Engineer: A helix-borne phenylalanine marks our site on the DNA binding domain-containing protein of the methylated-DNA-[protein]-cysteine S-methyltransferase family from Katanobacteria.

The target sequence is: MEAQTSFKDRVLEEVRKIPKGSVAGYGQIALFAGKPRGAREVGWVLNRWGDDGVTPWWRIINAKGYISIKHNEISALEQKRLLENDGIEVGEDFSVPKIYFI

The starting nanobody, numbered sequentially, is: QVQLQESGGGLVQPGGSLRLSCAASGFTFKDYIMYWVRQAPEKGLEWVSTINSRTGLAYYKDSVKGRFTVSRDNAKNTLYLQMNSLKPEDAAQYYCAREGDAGDSDNPYDYRGQGTQVTVSS

A model of the two together, with the target as the first chain:
């Protein structure tokens, strides 16, 4: 990448490429977007701009293979339902099997 | 002990081709997602390609899509990168890297090899 595309824009672009039925880790998206150590920043981008009607923000989970539930269990349940609507099997512990990762 | 050793780099002219190999040992190769990353002088580490261990799906940085093909041979514990239509901007040290174990959210891979140099000059 030689253009001055913002990290935010690159993150959203990479997340939009994740097909229905797949997930990616925050660190994977950070790597794809050109900032390998930027997993936390990916989380911030998605929290701020991810719910824009076209970006499948729910397809991003942590490297351990879990939906993050640190602050907001209601949001975690929403993400689980969205993933299940994609055809992804999500455990009661919010786990997503590794087979679904890109 | 995890070991990754890249080979196949060299000097080519623009438009040329190279095939990189990565010999893996010390882990169950077939169970891990593998990456190609590269680093040019004065640039940070740049992701190139990913290949899933279980589905075989490959994913590419946009600037190399259509020119590069990642593949793996699980029987030989070897990862490959076929690079066609090489451009001067592809010149870099190329590394293969193994998927990180669960719990490391800052870096999607935890091991890489020593790298192999690709030089593209007119």

How do they meet?

Analyst: All structures and outcomes here are computed, with no experiment behind them. That phenylalanine, target Phe32, lies against binder Trp47 and Tyr59. Binder Tyr35 and Asn52 supply hydrogen bonds, while Asp62 and Glu99 form salt bridges with target Lys17 and Lys98, respectively.

Engineer: Up, down or flat: how does Ile33Asp in CDR1 affect binding?

Analyst: Sharply down, in the prediction. Ile33 brushes target Gln28, Phe101 and Ile102, and the variant cannot be placed reliably. A charge probably suits those largely nonpolar neighbors poorly.

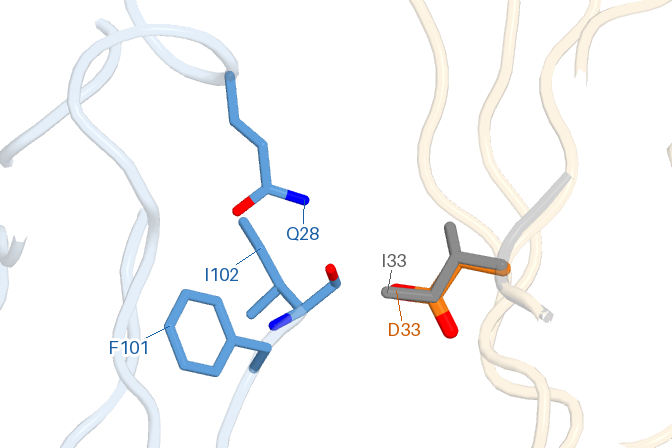
Ile33Asp overlaid on the earlier pose, with the old side chain gray, the new orange, and target Gln28, Phe101 and Ile102 blue. Throughout, dashed lines are the polar contacts of just the one model drawn; some don't hold up in repeat predictions, and the text doesn't count them.

Engineer: Explain what Tyr59Leu in CDR2 does together with Ala102Tyr and Pro108Leu in CDR3.

Analyst: They severely impair predicted binding. Originally Tyr59 rests on target Phe32, Ala102 on Lys64, and Pro108 on Gly27, Gln28 and Leu31. No dependable complex emerges afterward, and no single replacement can be blamed.

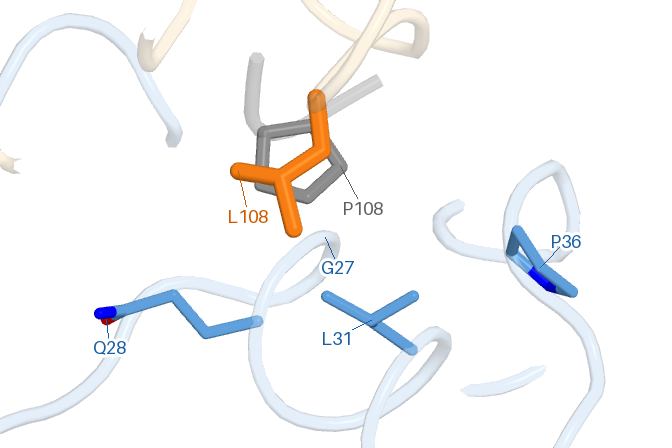
Pro108Leu with target Gly27, Gln28, Leu31 and Pro36.

Engineer: Is the variant with Tyr59Ile, Gly103Tyr and Pro108Leu predicted to bind less well than the running best?

Analyst: Yes, weaker binding is predicted, with an uncertain pose. The aromatic ring against target Phe32 and the rigid proline go again, while CDR3 gains bulk near target Lys64. Any of these could contribute.

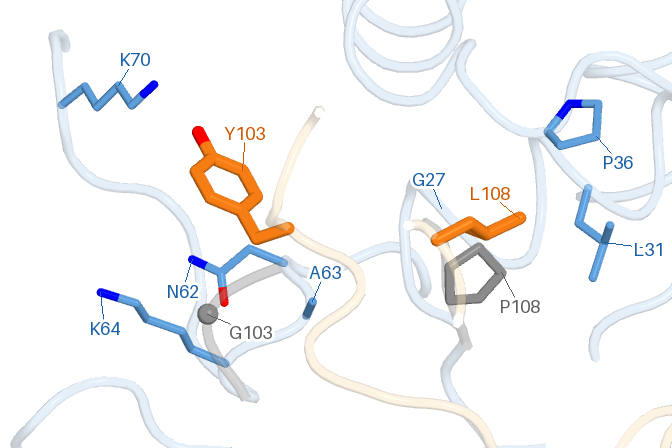
Pro108Leu and Gly103Tyr overlaid on the earlier pose, with target Gly27, Leu31, Pro36 and Lys64.

Engineer: Is combining Tyr35Phe, Thr55His and Asn107Ile, one in each CDR, likely to be harmful?

Analyst: Yes, it is predicted to be very harmful, leaving the docking unresolved. Phenylalanine lacks the hydroxyl for Tyr35's hydrogen bond to target Gln28. That is one possible cause, but Thr55 and Asn107, which graze target Ile99 and Pro36, change too.

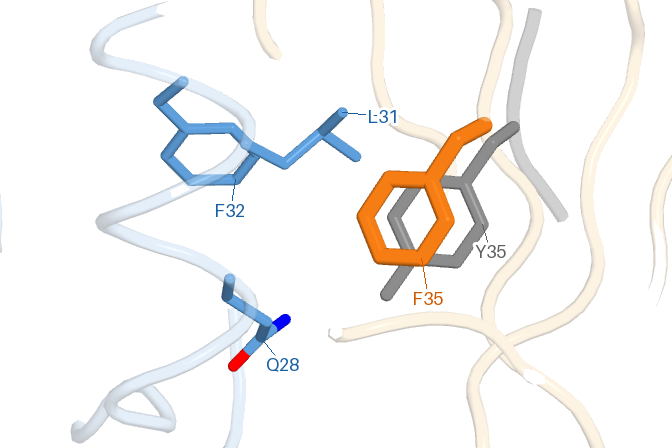
Tyr35Phe with target Gln28, Leu31 and Phe32.

Engineer: Does Glu99Gln in CDR3 send binding up, down or neither?

Analyst: Down, in the prediction, with no trustworthy pose. Glutamine keeps roughly the shape of glutamate but drops its charge, suggesting that the salt bridge to target Lys98 matters.

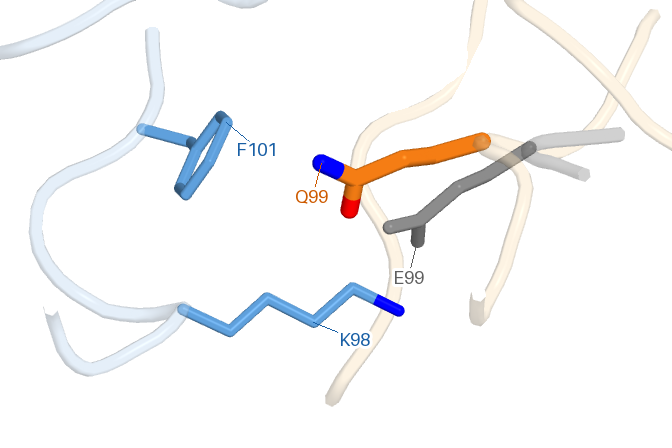
Glu99Gln with target Lys98 and Phe101.

Engineer: What does Glu99Leu do?

Analyst: It greatly impairs modelled binding, and placement is again uncertain. Leucine's side chain can neither pair with target Lys98's charge nor hydrogen-bond, which may explain a larger loss than glutamine's.

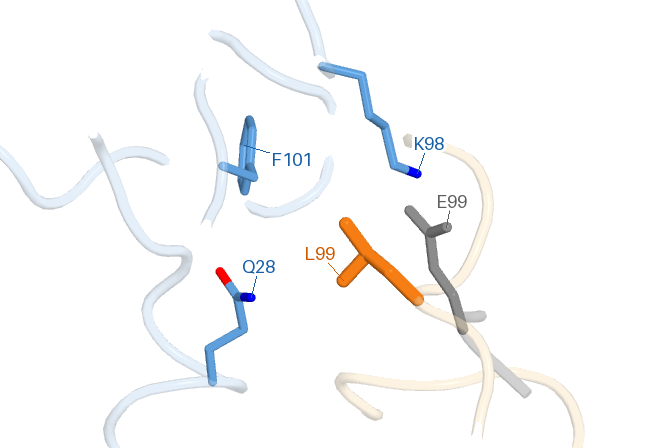
Glu99Leu with target Gln28, Lys98 and Phe101.

Engineer: Is weaker binding expected from Tyr59Asp?

Analyst: Yes, far weaker binding is expected. Tyrosine offers target Phe32 a broad ring, and a short, charged aspartate is presumably a poor substitute. The variant finds no convincing fit.

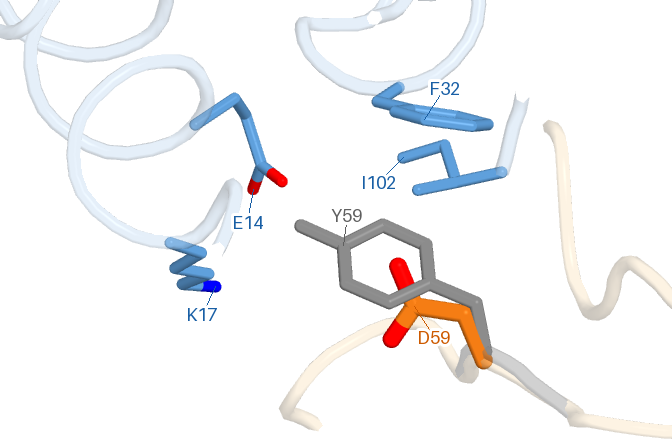
Tyr59Asp overlaid on the earlier pose, with target Glu14, Lys17, Phe32 and Ile102.

Engineer: Is Tyr35Phe with Gly103Asn and Asn107Asp likely to hurt?

Analyst: Yes, a large loss is predicted, without a reliable pose. The two CDR3 positions originally just skim target Lys64 and Pro36. Both variants lacking Tyr35's hydroxyl fare badly, which points toward its bond with target Gln28, though neither isolates it.

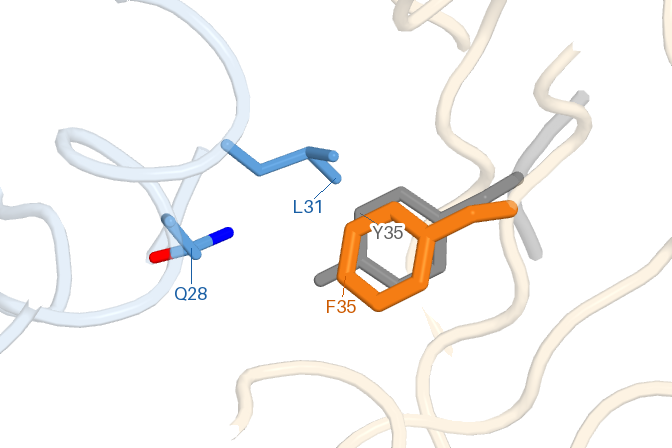
Tyr35Phe with target Gln28 and Leu31.

Engineer: Up, down or flat for Asp106Glu in CDR3?

Analyst: About flat, by prediction, so the start remains the running best. Either acid lightly touches target Pro36 and Arg37, with glutamate reaching Arg40 instead of Ala39. Binder Pro108 loses contact with target Gln28. This peripheral position seems to tolerate extra length when the charge stays.

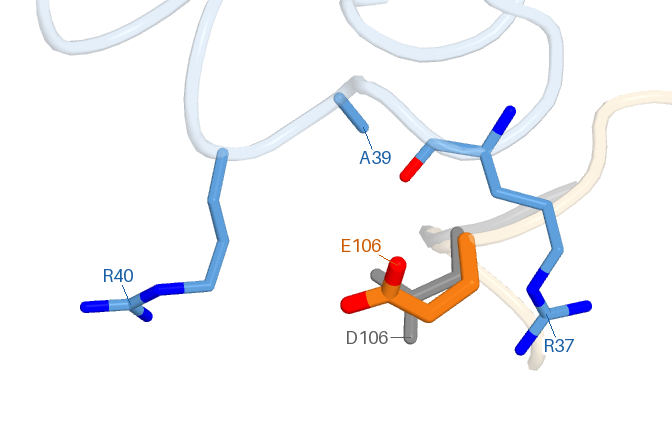
Asp106Glu with target Arg37, Ala39 and Arg40.

Engineer: Explain what Asn52Phe in CDR2 does to binding.

Analyst: It severely impairs predicted binding, leaving no settled arrangement. Asn52 hydrogen-bonds to the backbone of target Phe101, and a phenyl ring cannot do that and may crowd the spot.

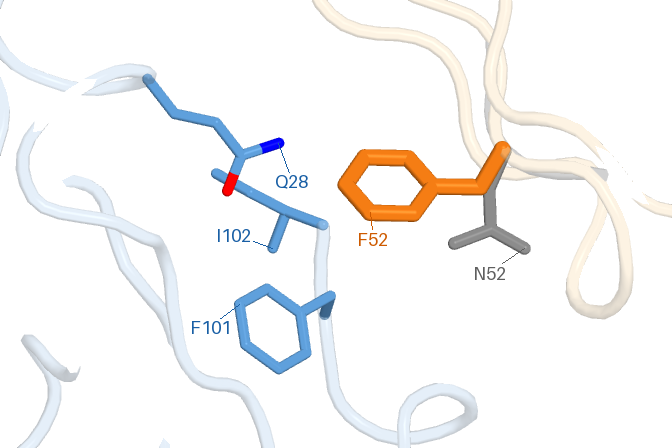
Asn52Phe overlaid on the earlier pose, with target Gln28, Phe101 and Ile102.

Engineer: Is the variant with Ser105Asp in CDR3 expected to bind less well than the running best?

Analyst: No, better binding is expected, and the replacement is carried forward. Serine only grazes target Ala63. Aspartate hydrogen-bonds to the backbone of target Tyr26, Gly27 and Ala63, and nestles against these, Ala39 and Asn62, although binder Pro108 loses its contact with target Gln28. Target Tyr26 and Gly27 begin a helix, where free backbone NH groups typically welcome a carboxylate, and that probably explains the gain.

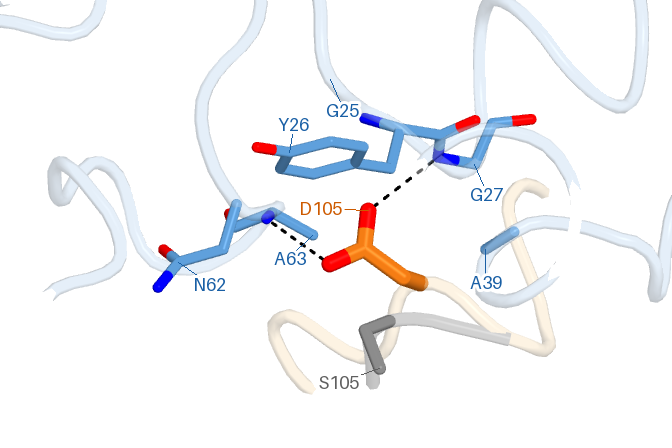
Ser105Asp with target Tyr26, Gly27, Ala39, Asn62 and Ala63.

Engineer: Are Asn52Asp and Arg54Leu in CDR2, with Asp105Met, likely to be harmful?

Analyst: Yes, severe harm is predicted, and the binder's placement becomes doubtful. Methionine cannot reproduce Asp105's hydrogen bonds. However, Asn52's bond to target Phe101 and Arg54's contact with target Ile99 are also at stake, so the loss cannot be apportioned.

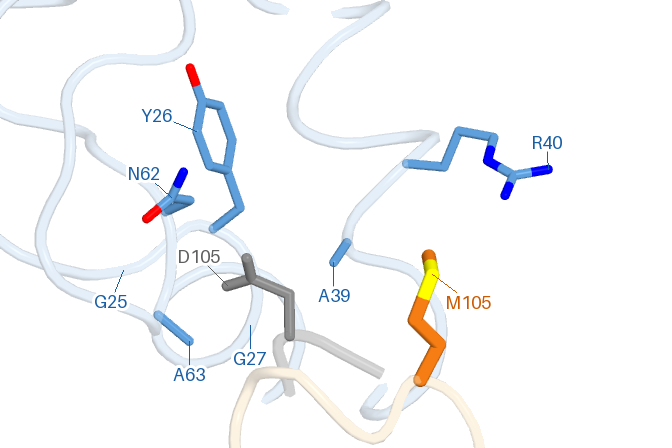
Asp105Met overlaid on the earlier pose, with target Tyr26, Gly27, Asn62 and Ala63.

Engineer: Up, down or flat with Asp106Tyr?

Analyst: Down, as modelled. Both residues brush target Pro36, Arg37 and Ala39, so the contacts do not explain it. Since glutamate is tolerated, negative charge near Arg37 may be useful.

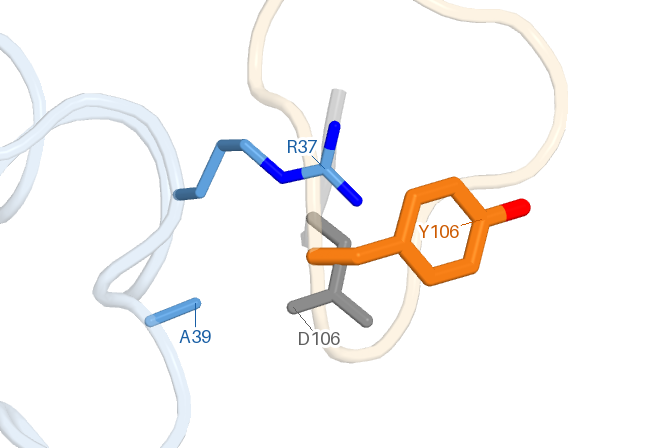
Asp106Tyr with target Arg37 and Ala39.

Engineer: What do Leu57Lys in CDR2 and Asp101Gly and Asp105Ser in CDR3 do together?

Analyst: They impair predicted binding. Serine holds none of Asp105's contacts, and lysine loses Leu57's light touch on target Ser22 and Ile102. Binder position 101 has no lasting contact either way. The earlier comparison of serine with aspartate suggests that this reversal explains at least part of the loss.

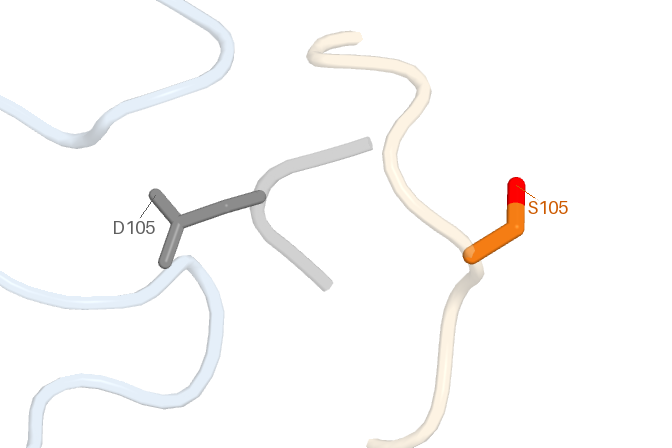
Asp105Ser with the old binder overlaid on the new pose and no target residue near enough to draw.

Engineer: Is weaker binding predicted for Leu57Lys, Asp104Tyr and Asp106Glu together?

Analyst: Yes, far weaker binding is predicted, and no clear docking remains. All three original residues make only glancing contacts, Asp104 with target Ala63. Asp106Glu alone is modelled as about neutral in the starting design, so suspicion falls on the other two, without separating them.

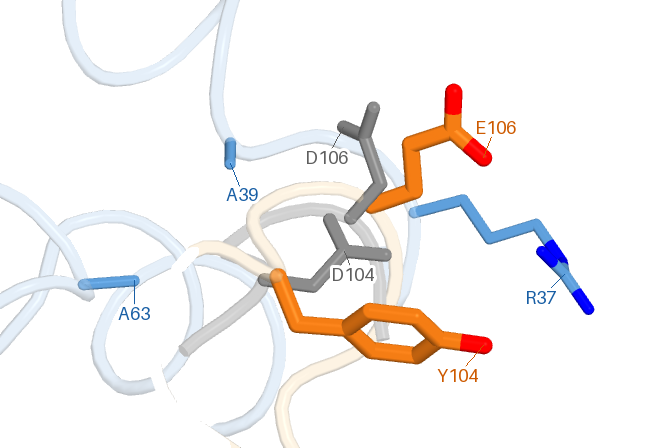
Asp106Glu and Asp104Tyr with target Arg37, Ala39 and Ala63.

Engineer: Is combining Lys30Ser, Arg54Lys and Tyr109Ile, one per CDR, likely to be harmful?

Analyst: No, it is predicted to be beneficial, and all three join the running best. Position 30 has no persistent target contact before or after, Lys54 gives up arginine's contact with target Ile99, and Ile109 sits against target Leu31 as tyrosine does. Binder Asp105 also loses packing against target Gly27, and Pro108 against Leu31. These contacts do not account for the gain, and no one replacement earns the credit.

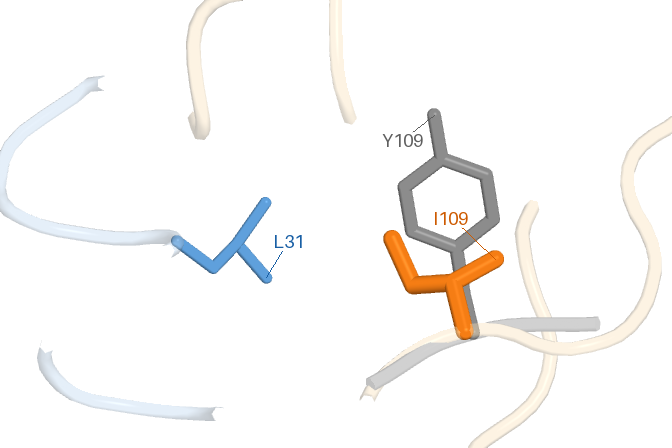
Tyr109Ile with target Leu31.

Engineer: Up, down or flat for Ser53Pro in CDR2?

Analyst: Up, in the prediction, and it is kept. Serine makes no consistent contact, whereas proline just reaches target Lys98, and binder Pro108 now settles against target Pro36. Proline restricts the backbone, so it may help by steadying CDR2.

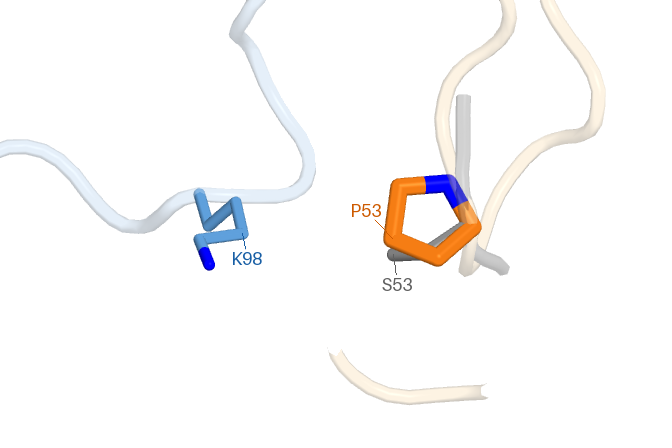
Ser53Pro with target Lys98.

Engineer: Which variant ranks highest overall?

Analyst: The one carrying Lys30Ser, Ser53Pro, Arg54Lys, Ser105Asp and Tyr109Ile. It has a confidently modelled interface and is predicted to bind far better than the start.

Its sequence is: QVQLQESGGGLVQPGGSLRLSCAASGFTFSDYIMYWVRQAPEKGLEWVSTINPKTGLAYYKDSVKGRFTVSRDNAKNTLYLQMNSLKPEDAAQYYCAREGDAGDDDNPIDYRGQGTQVTVSS

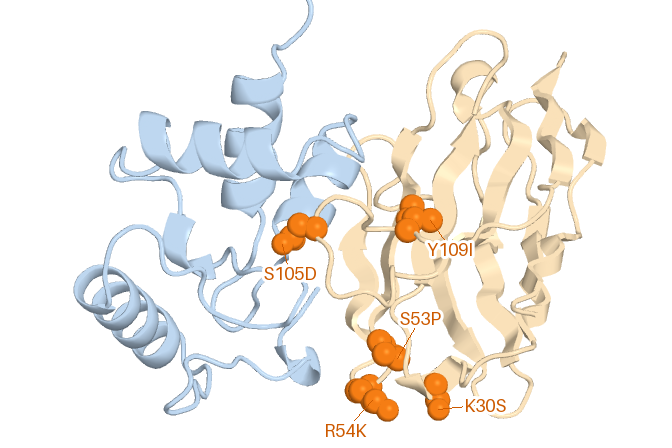
The whole final complex, with the target pale blue, the binder pale orange, and side chains that differ from the start as orange spheres.

Engineer: What does this target want from a binder?

Analyst: The predictions favor aspartate at binder position 105, bonding to the backbone of target Tyr26, Gly27 and Ala63. They also favor glutamate at 99 for target Lys98, a small hydrogen-bonding asparagine at 52 for the backbone of target Lys98 and Phe101, and aromatic tyrosine at 59 against target Phe32, Lys17 and Ile102. Proline suits position 53, and either acid suits 106.

The modelled interface also uses binder Tyr35 to bond with target Gln28, Trp47 and Ile109 to cover target Leu31, and Asp62 to pair with target Lys17, though no variant tests these alone.

The predictions disfavor aspartate at binder positions 33 and 59, a bulky ring at 52 or 106, and losing the negative charge at 99 or 105.